Side-chain replacements in a nanobody against a tape measure protein

The binder covered a patch of short helices and neighbouring loops on a contractile injection system tape measure protein from Photorhabdus temperata. Leucine, valine, proline and phenylalanine made up much of this surface, alongside aspartate, lysine and glutamine.

Target sequence: MPKQTPLYQINNAGILVLWPMIPALFNQFGLLDDKIFIHHQAQLSAINFLNYLIWGNEEIQTEQNILNNVLCGLTADEIIQLTPLEPEKELIIDQWLNTIISQLPGWKKLTRNDARQLFLQRPGELLISDQEIKITVQHQPFDVLLTNWPWPLNIAKFPWLDRHLLIDWQNI

Starting binder, a nanobody (VHH) of 114 residues: QVQLVESGGGLVQAGGSLRLSCAASGSISSFKVAGWYRQAPGKQRELVAAIFKGGSLYYADSVKGRFTLSRDNAKNTVYLQMNSLKPEDTAVYYCNVGATDSYWGQGTQVTVSS

Structure prediction before any mutation:
Amino acid sequence: MPKQTPLYQINNAGILVLWPMIPALFNQFGLLDDKIFIHHQAQLSAINFLNYLIWGNEEIQTEQNILNNVLCGLTADEIIQLTPLEPEKELIIDQWLNTIISQLPGWKKLTRNDARQLFLQRPGELLISDQEIKITVQHQPFDVLLTNWPWPLNIAKFPWLDRHLLIDWQNI
Amino acid sequence: QVQLVESGGGLVQAGGSLRLSCAASGSISSFKVAGWYRQAPGKQRELVAAIFKGGSLYYADSVKGRFTLSRDNAKNTVYLQMNSLKPEDTAVYYCNVGATDSYWGQGTQVTVSS
Repeated sequence: MPKQTPLYQINNAGILVLWPMIPALFNQFGLLDDKIFIHHQAQLSAINFLNYLIWGNEEIQTEQNILNNVLCGLTADEIIQLTPLEPEKELIIDQWLNTIISQLPGWKKLTRNDARQLFLQRPGELLISDQEIKITVQHQPFDVLLTNWPWPLNIAKFPWLDRHLLIDWQNI
Repeated sequence: QVQLVESGGGLVQAGGSLRLSCAASGSISSFKVAGWYRQAPGKQRELVAAIFKGGSLYYADSVKGRFTLSRDNAKNTVYLQMNSLKPEDTAVYYCNVGATDSYWGQGTQVTVSS
């Protein structure tokens, strides 16, 4: 049978603007030991935390775990049951995001909801191969707000993944 | 499909004022962002001012304190009040709303003479 490279349509490609900060969030919840997830349940918790970070308490009409699965070291197709977070964890994630927004050069006037809707919930494509993971992010005219970003946006590296993520922001 | 019509451009002396209007055929409050961009000859289009769905306002550093963005949701119109105009503000100004689909106006010329 011919070998096919899976291509996925995703609605949260923009989470990768925050890629270097994500390990610190997972560490704050005790999910990592020596940069590796402590167990499978920690990976599932991380997926749930990323979902809340990206969507908040919005009613979600799509099943968009594909990218979050891959970011947390699972296969893209794995079916994950998301559960509501305790209010204390929601508050921690919201405060973490507020702190980041206040420190980023183009974002400090944005609300959490604006940052989520304009950037974190950005449509894109995910291509997975044996050698690389490639994300293409849908261009928007206000992506000028990502100019002079404090870290690279064309690559993401996570210590628990065996491949780098290559990211195409299409005109950044 | 949303259509945008810009108006209010023209020729003005340095230090003068202009008010740009962008009338939309649909509800502006439903878009994630509405704003003004400008493009001078030979330069890339830059974001001048934007209002986001959450109510936040952005202004480019070059226009802070001189330009004021506002919107009238009842008229589906966004305004750019431009005060203390400088020759470097000379450009074609474009209205844009987005984000899932991006809609642009035709542009309105602003020329600031010294």

Residues are numbered sequentially along each chain, not by an antibody scheme. All structures and binding effects described here were inferred by computation, not observed. Each candidate was made from, and compared with, the best design up to that point, called the incumbent.

1. Gly54Ser altered a CDR2 residue whose backbone was hydrogen-bonded to the target's Asp114. With this replacement, the binder appeared in the prediction to bind more tightly, and it became the incumbent. Ser54 bonded to Asp114 through its side chain. A small hydroxyl group is a good partner for a carboxylate, which probably explained the gain.

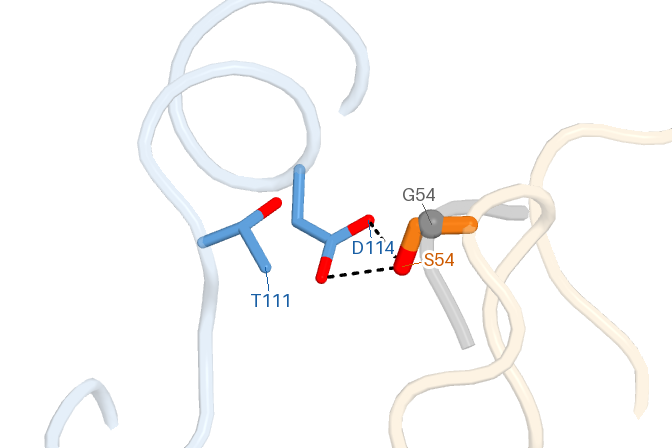
Gly54Ser beside the target's Thr111 and Asp114, with the old side chain in gray, the new one in orange and target residues in blue. In every panel, a dashed line is a polar contact in that particular model; the text goes by what most predictions agree on, which may be fewer bonds.

2. Lys32Tyr, in CDR1, replaced a lysine that lay against the target's Gln117 and hydrogen-bonded to its backbone. The model suggested that this binder might well bind less avidly, and it was set aside. Tyr32 still touched Gln117 but lacked the hydrogen bond, and the binder's Leu47 lost contact with the target's Leu145. A rigid ring may have suited this polar edge less well than a flexible amine.

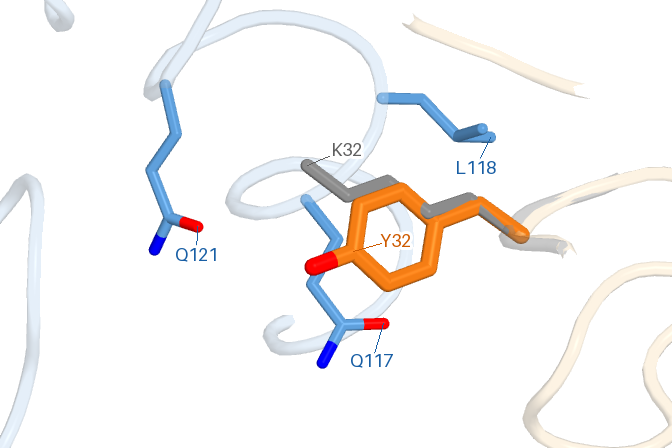
Lys32Tyr with the target's Gln117, Leu118 and Gln121.

3. Phe52Arg exchanged a CDR2 ring that rested on the target's Leu110, Asp114 and Leu118. The binder bearing it was predicted to stick far worse than the incumbent. No reliable bound arrangement emerged. Although arginine can pair with aspartate, its charge was probably ill suited to a site lined with leucines.

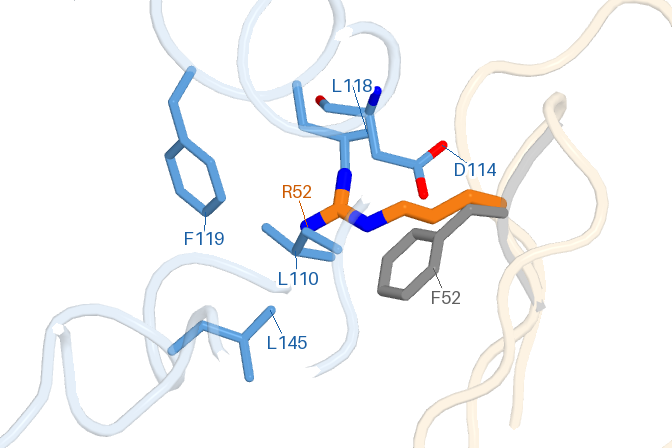
Phe52Arg laid onto the incumbent's pose, with the target's Leu110, Asp114, Leu118, Phe119 and Leu145.

4. Val33Ile lengthened a CDR1 side chain in contact with the target's Leu118 and Phe142. The variant performed better in the computed comparison and became the incumbent, now carrying Val33Ile/Gly54Ser. Ile33 kept the same partners, and its extra methylene plausibly filled the hydrophobic space more fully. Elsewhere, the binder's Ser56 lost its hydrogen bond to Asp114 and its Ser102 eased away from the target's Pro141, while a potentially repulsive approach of binder Lys64 to target Lys109 disappeared.

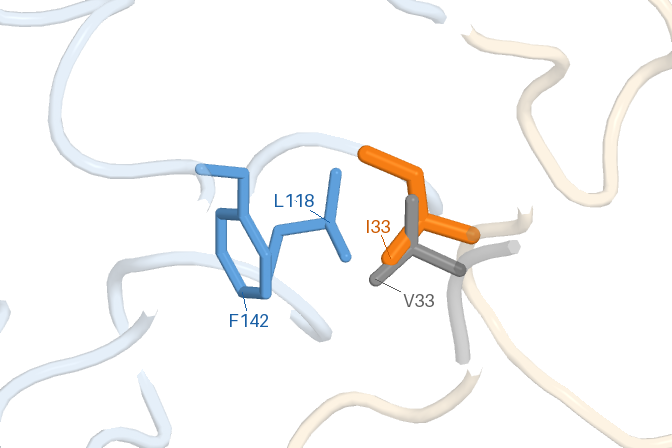
Val33Ile with the target's Leu118 and Phe142.

5. Lys32Tyr was tried on the new incumbent, where the lysine lay against the target's Gln117 without a hydrogen bond. In the model, the candidate appeared to bind far less tightly. Tyr32 reached both Gln117 and Leu118, and the binder's Asn96 and Ser102 settled against the target's Pro141. These added contacts did not explain the decline, and the hydrogen bond lost in candidate 2 could not be the whole reason for tyrosine's poor showing.

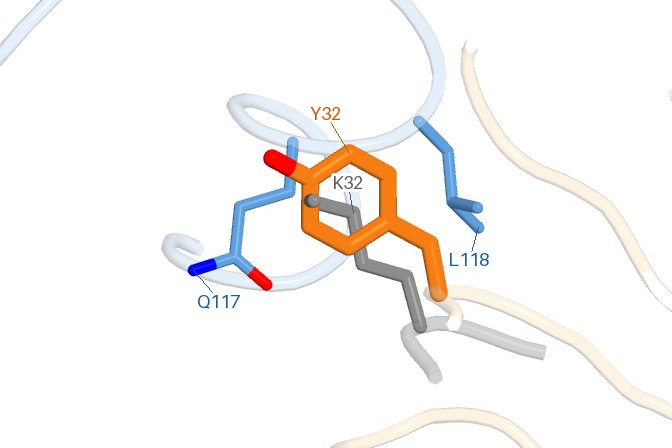
Lys32Tyr with the target's Gln117 and Leu118.

6. Asn96Leu changed a CDR3 residue that only grazed the target's Pro141. The prediction indicated much less avid binding. Leu96 made firmer contact with Pro141, and hydrogen bonds shifted: the binder's Tyr37, Ser54 and Ser102 gained bonds to the target, while the backbone of its Ala99 lost the bond to the target's Gln140. Leucine may have disturbed the set of CDR3, but the contacts gave no clear cause.

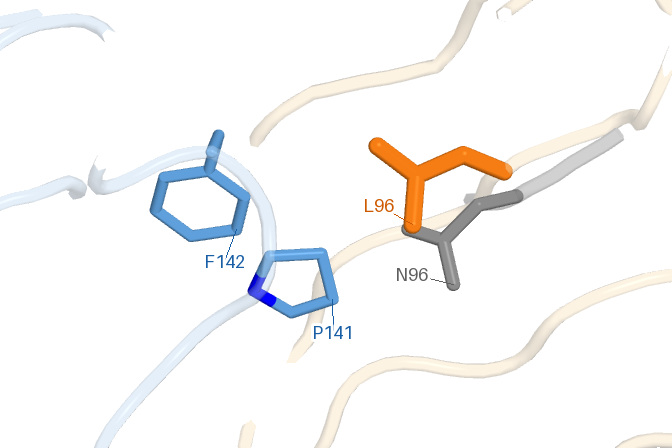
Asn96Leu with the target's Pro141 and Phe142.

7. Asp101Arg reversed the charge of a CDR3 residue that had no persistent contact with the target. The resulting binder was expected to stick worse than the incumbent. Arg101 found no steady partner either, so any effect was presumably indirect, through overall charge or loop shape.

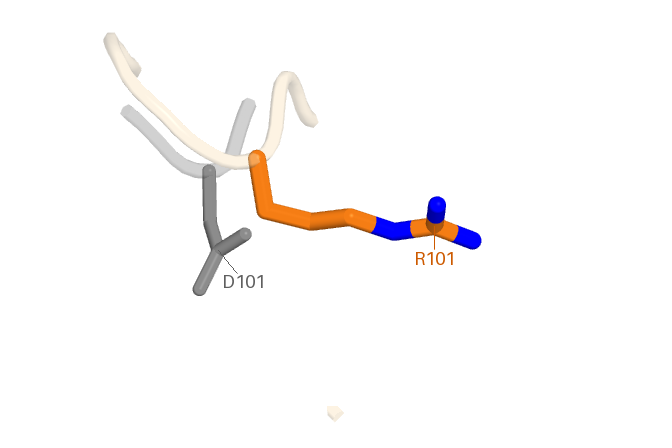
Asp101Arg, with no target residue near enough to be drawn.

8. Phe52Ile put a branched aliphatic group in place of the ring that touched the target's Leu110, Asp114, Leu118 and Leu145. This variant was predicted to perform far worse than the incumbent. Ile52 retained the other partners but no longer reached Leu145. Hydrophobicity alone was evidently insufficient, and the length and flat face of phenylalanine probably mattered.

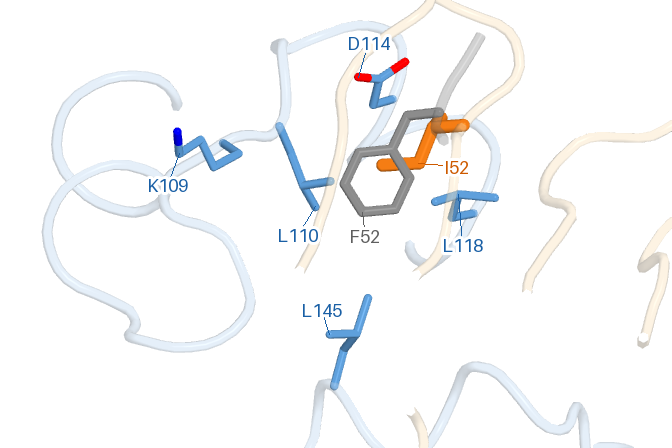
Phe52Ile with the target's Lys109, Leu110, Asp114, Leu118 and Leu145.

9. Tyr58Glu replaced a CDR2 ring that lay on the target's Leu145. With glutamate there, the modelled binder appeared to bind far less tightly. Glu58 still touched Leu145, but a carboxylate is a poor cover for leucine, and the loss of the broad aromatic surface was the likely cost.

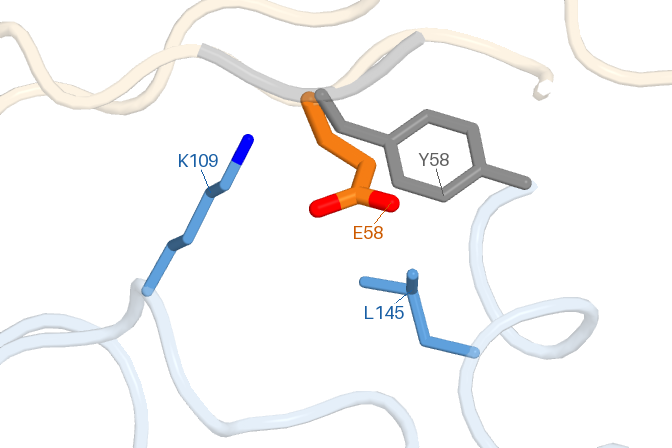
Tyr58Glu with the target's Lys109 and Leu145.

10. Ser102Phe enlarged a CDR3 residue that just brushed the target's Gln140 and Pro141. By computation, the candidate seemed likely to bind less avidly. Phe102 pressed against Gln140, Pro141 and Phe142, and the binder's Tyr37 and Asn96 gained contacts with Pro141, but the bond from the Ala99 backbone to Gln140 was lost. The ring may have displaced the loop without repaying the disturbance.

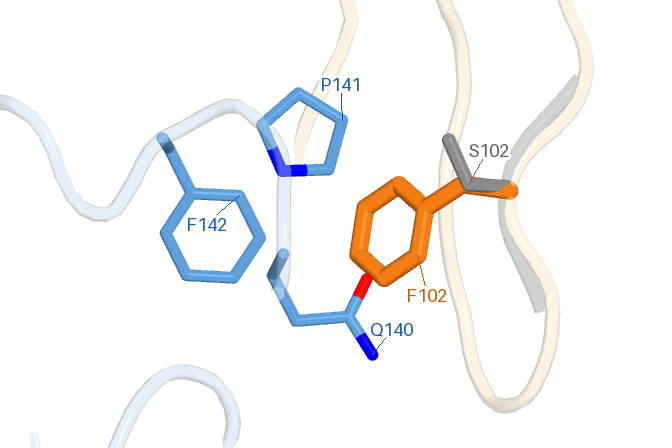
Ser102Phe with the target's Gln140, Pro141 and Phe142.

11. Ser54His replaced the serine that hydrogen-bonded to the target's Asp114. The binder bearing histidine was predicted to stick far worse than the incumbent. His54 leaned on the target's Asn113 and Asp114 without forming that bond, although the binder's Lys32 regained its bond to the Gln117 backbone. Since both glycine and serine had bonded to Asp114, the imidazole was probably too bulky to allow the same geometry.

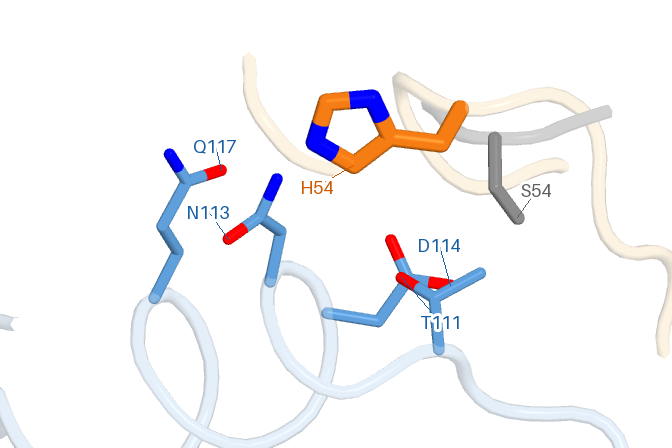
Ser54His with the target's Thr111, Asn113, Asp114 and Gln117.

12. Leu57Phe altered a CDR2 residue in marginal contact with the target's Lys109. The variant performed about on par with the incumbent in the prediction and was not carried forward. Phe57 remained just as peripheral, which probably explained the tolerance. A new backbone bond from the binder's Ser54 to Asp114 and closer contact of its Asn96 with Pro141 brought no evident advantage.

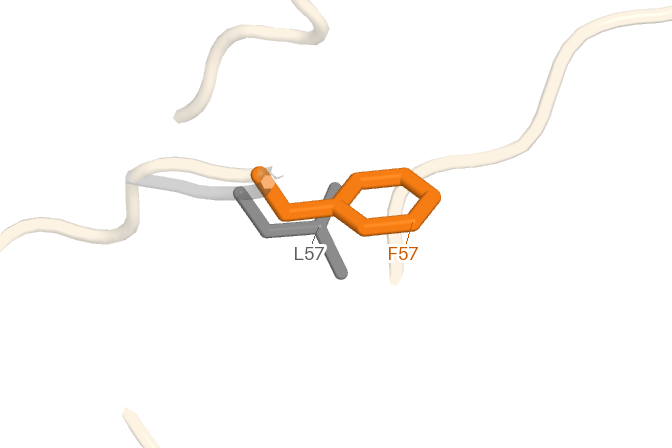
Leu57Phe, with no target residue near enough to be drawn.

13. Ser102Tyr returned to the serine that skimmed the target's Gln140 and Pro141. With tyrosine, the binder appeared in the model to bind less tightly. The contacts changed much as in candidate 10, including the loss of the Ala99 bond to Gln140, and the binder's Lys32 also left Gln117. The similar results for both rings suggested that bulk was unwelcome here, with or without a hydroxyl.

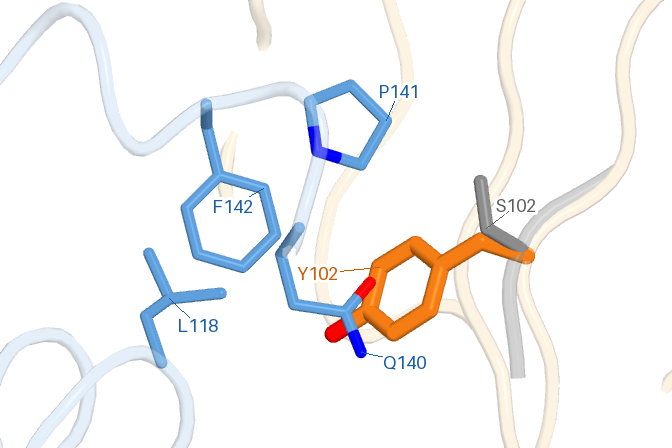
Ser102Tyr with the target's Leu118, Gln140, Pro141 and Phe142.

14. Ile33Pro replaced the CDR1 residue seated on the target's Leu118 and Phe142. The calculation pointed to far less avid binding. The candidate could not be placed on the target with confidence. Proline has a shorter reach, lacks a backbone amide hydrogen and restricts the chain, so it may have spoiled both the hydrophobic fit and the local conformation.

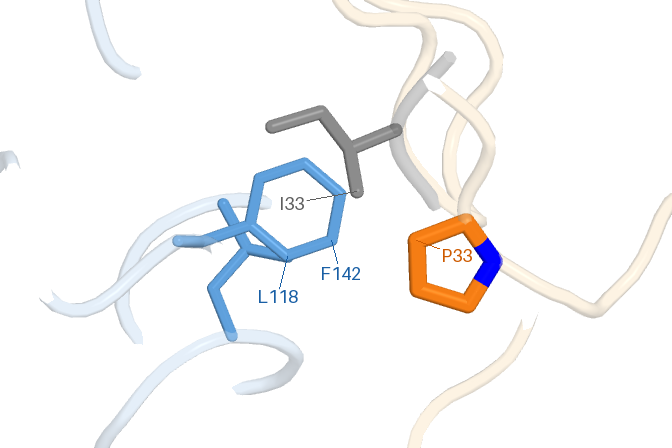
Ile33Pro with the target's Leu118 and Phe142.

15. Phe52Trp enlarged the ring that sat among the target's Leu110, Asp114, Leu118 and Leu145. This binder was expected to stick far worse than the incumbent. The model settled on no dependable complex, perhaps because the indole was too large. Taken with arginine and isoleucine, the result suggested a site closely matched to phenylalanine in both size and chemistry.

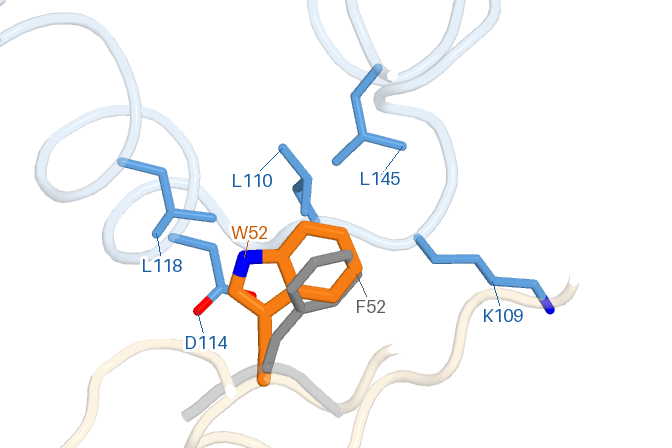
Phe52Trp laid onto the incumbent's pose, with the target's Lys109, Leu110, Asp114, Leu118 and Leu145.

16. Tyr58Gly removed the side chain that covered the target's Leu145. The variant's predicted performance was far below the incumbent's. Its position on the target was left uncertain. Glycine may have loosened the backbone, but the simplest reading of this and Tyr58Glu together was that Leu145 needed the cover of the ring.

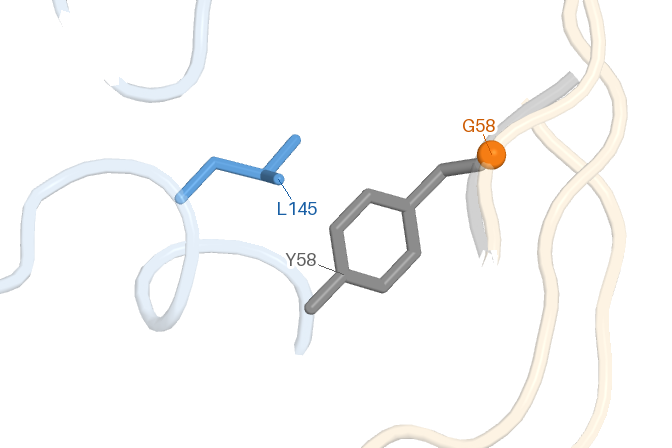
Tyr58Gly laid onto the incumbent's pose, with the target's Leu145.

17. Gly98Tyr added a side chain at a CDR3 position with no lasting target contact. With it, the binder appeared in the prediction to bind far more tightly, and it became the incumbent. Tyr98 lay against the target's Leu118, Gln140 and Phe142, probably filling vacant space next to the surface held by Ile33. The binder's Ser102 gained a hydrogen bond to Gln140 as the Ala99 backbone lost its own. That loss had also occurred in candidates 6, 10 and 13, but it was evidently affordable here.

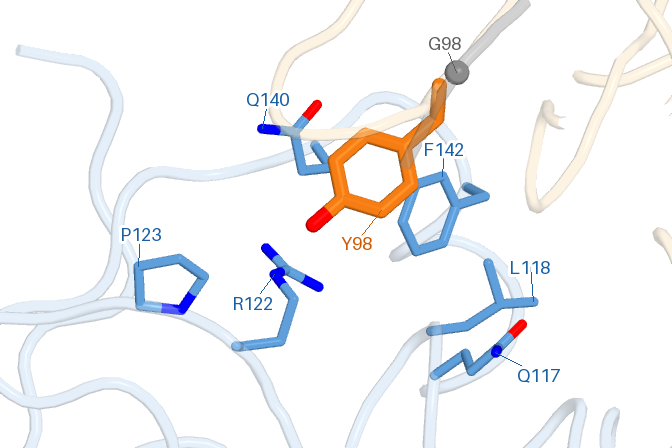
Gly98Tyr with the target's Gln117, Leu118, Arg122, Pro123, Gln140 and Phe142.

The best design overall was Val33Ile/Gly54Ser/Gly98Tyr. It was predicted to bind far better than the starting nanobody, with a confidently modelled interface.

Final sequence: QVQLVESGGGLVQAGGSLRLSCAASGSISSFKIAGWYRQAPGKQRELVAAIFKSGSLYYADSVKGRFTLSRDNAKNTVYLQMNSLKPEDTAVYYCNVYATDSYWGQGTQVTVSS

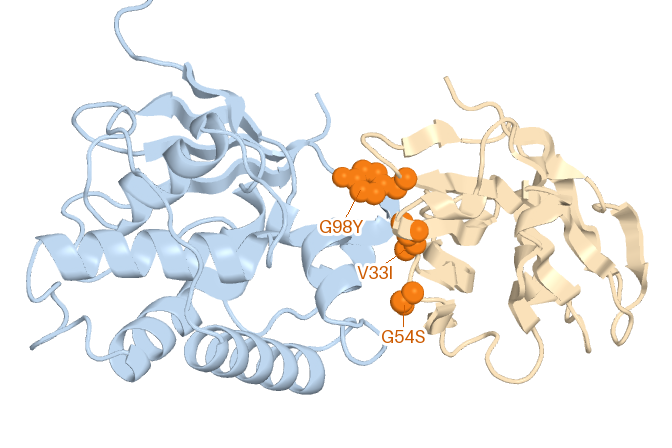
The whole final complex, with the target in pale blue, the binder in pale orange and the side chains that differ from the start as orange spheres.

The predictions favored a binder that covered the target's hydrophobic surface with closely fitted side chains. On the binder, this meant phenylalanine at 52 against the target's Leu110, Leu118 and Leu145, tyrosine at 58 over Leu145, and isoleucine at 33 with tyrosine at 98 against Leu118 and Phe142. The framework residues Tyr37, Leu47 and Trp104, which were never varied, extended the interface over the target's Pro141, Phe142 and Val144.

At the polar margins, the predictions favored serine at binder position 54 to bond with the target's Asp114, and lysine at 32 beside Gln117. They also favored keeping the small polar Asn96, Asp101 and Ser102 near the target's Gln140 and Pro141, with the last two hydrogen-bonded to Gln140 in the final model. Position 57 accepted either leucine or phenylalanine.

The changes to avoid, by the same predictions, were a charged, smaller or larger residue at 52, loss of the ring at 58, proline at 33, rings at 32, 54 or 102, leucine at 96 and charge reversal at 101. Added contact was no guide by itself: extra bulk was favored where it appeared to fill space over Leu118 and Phe142, and was generally disfavored at the polar edges.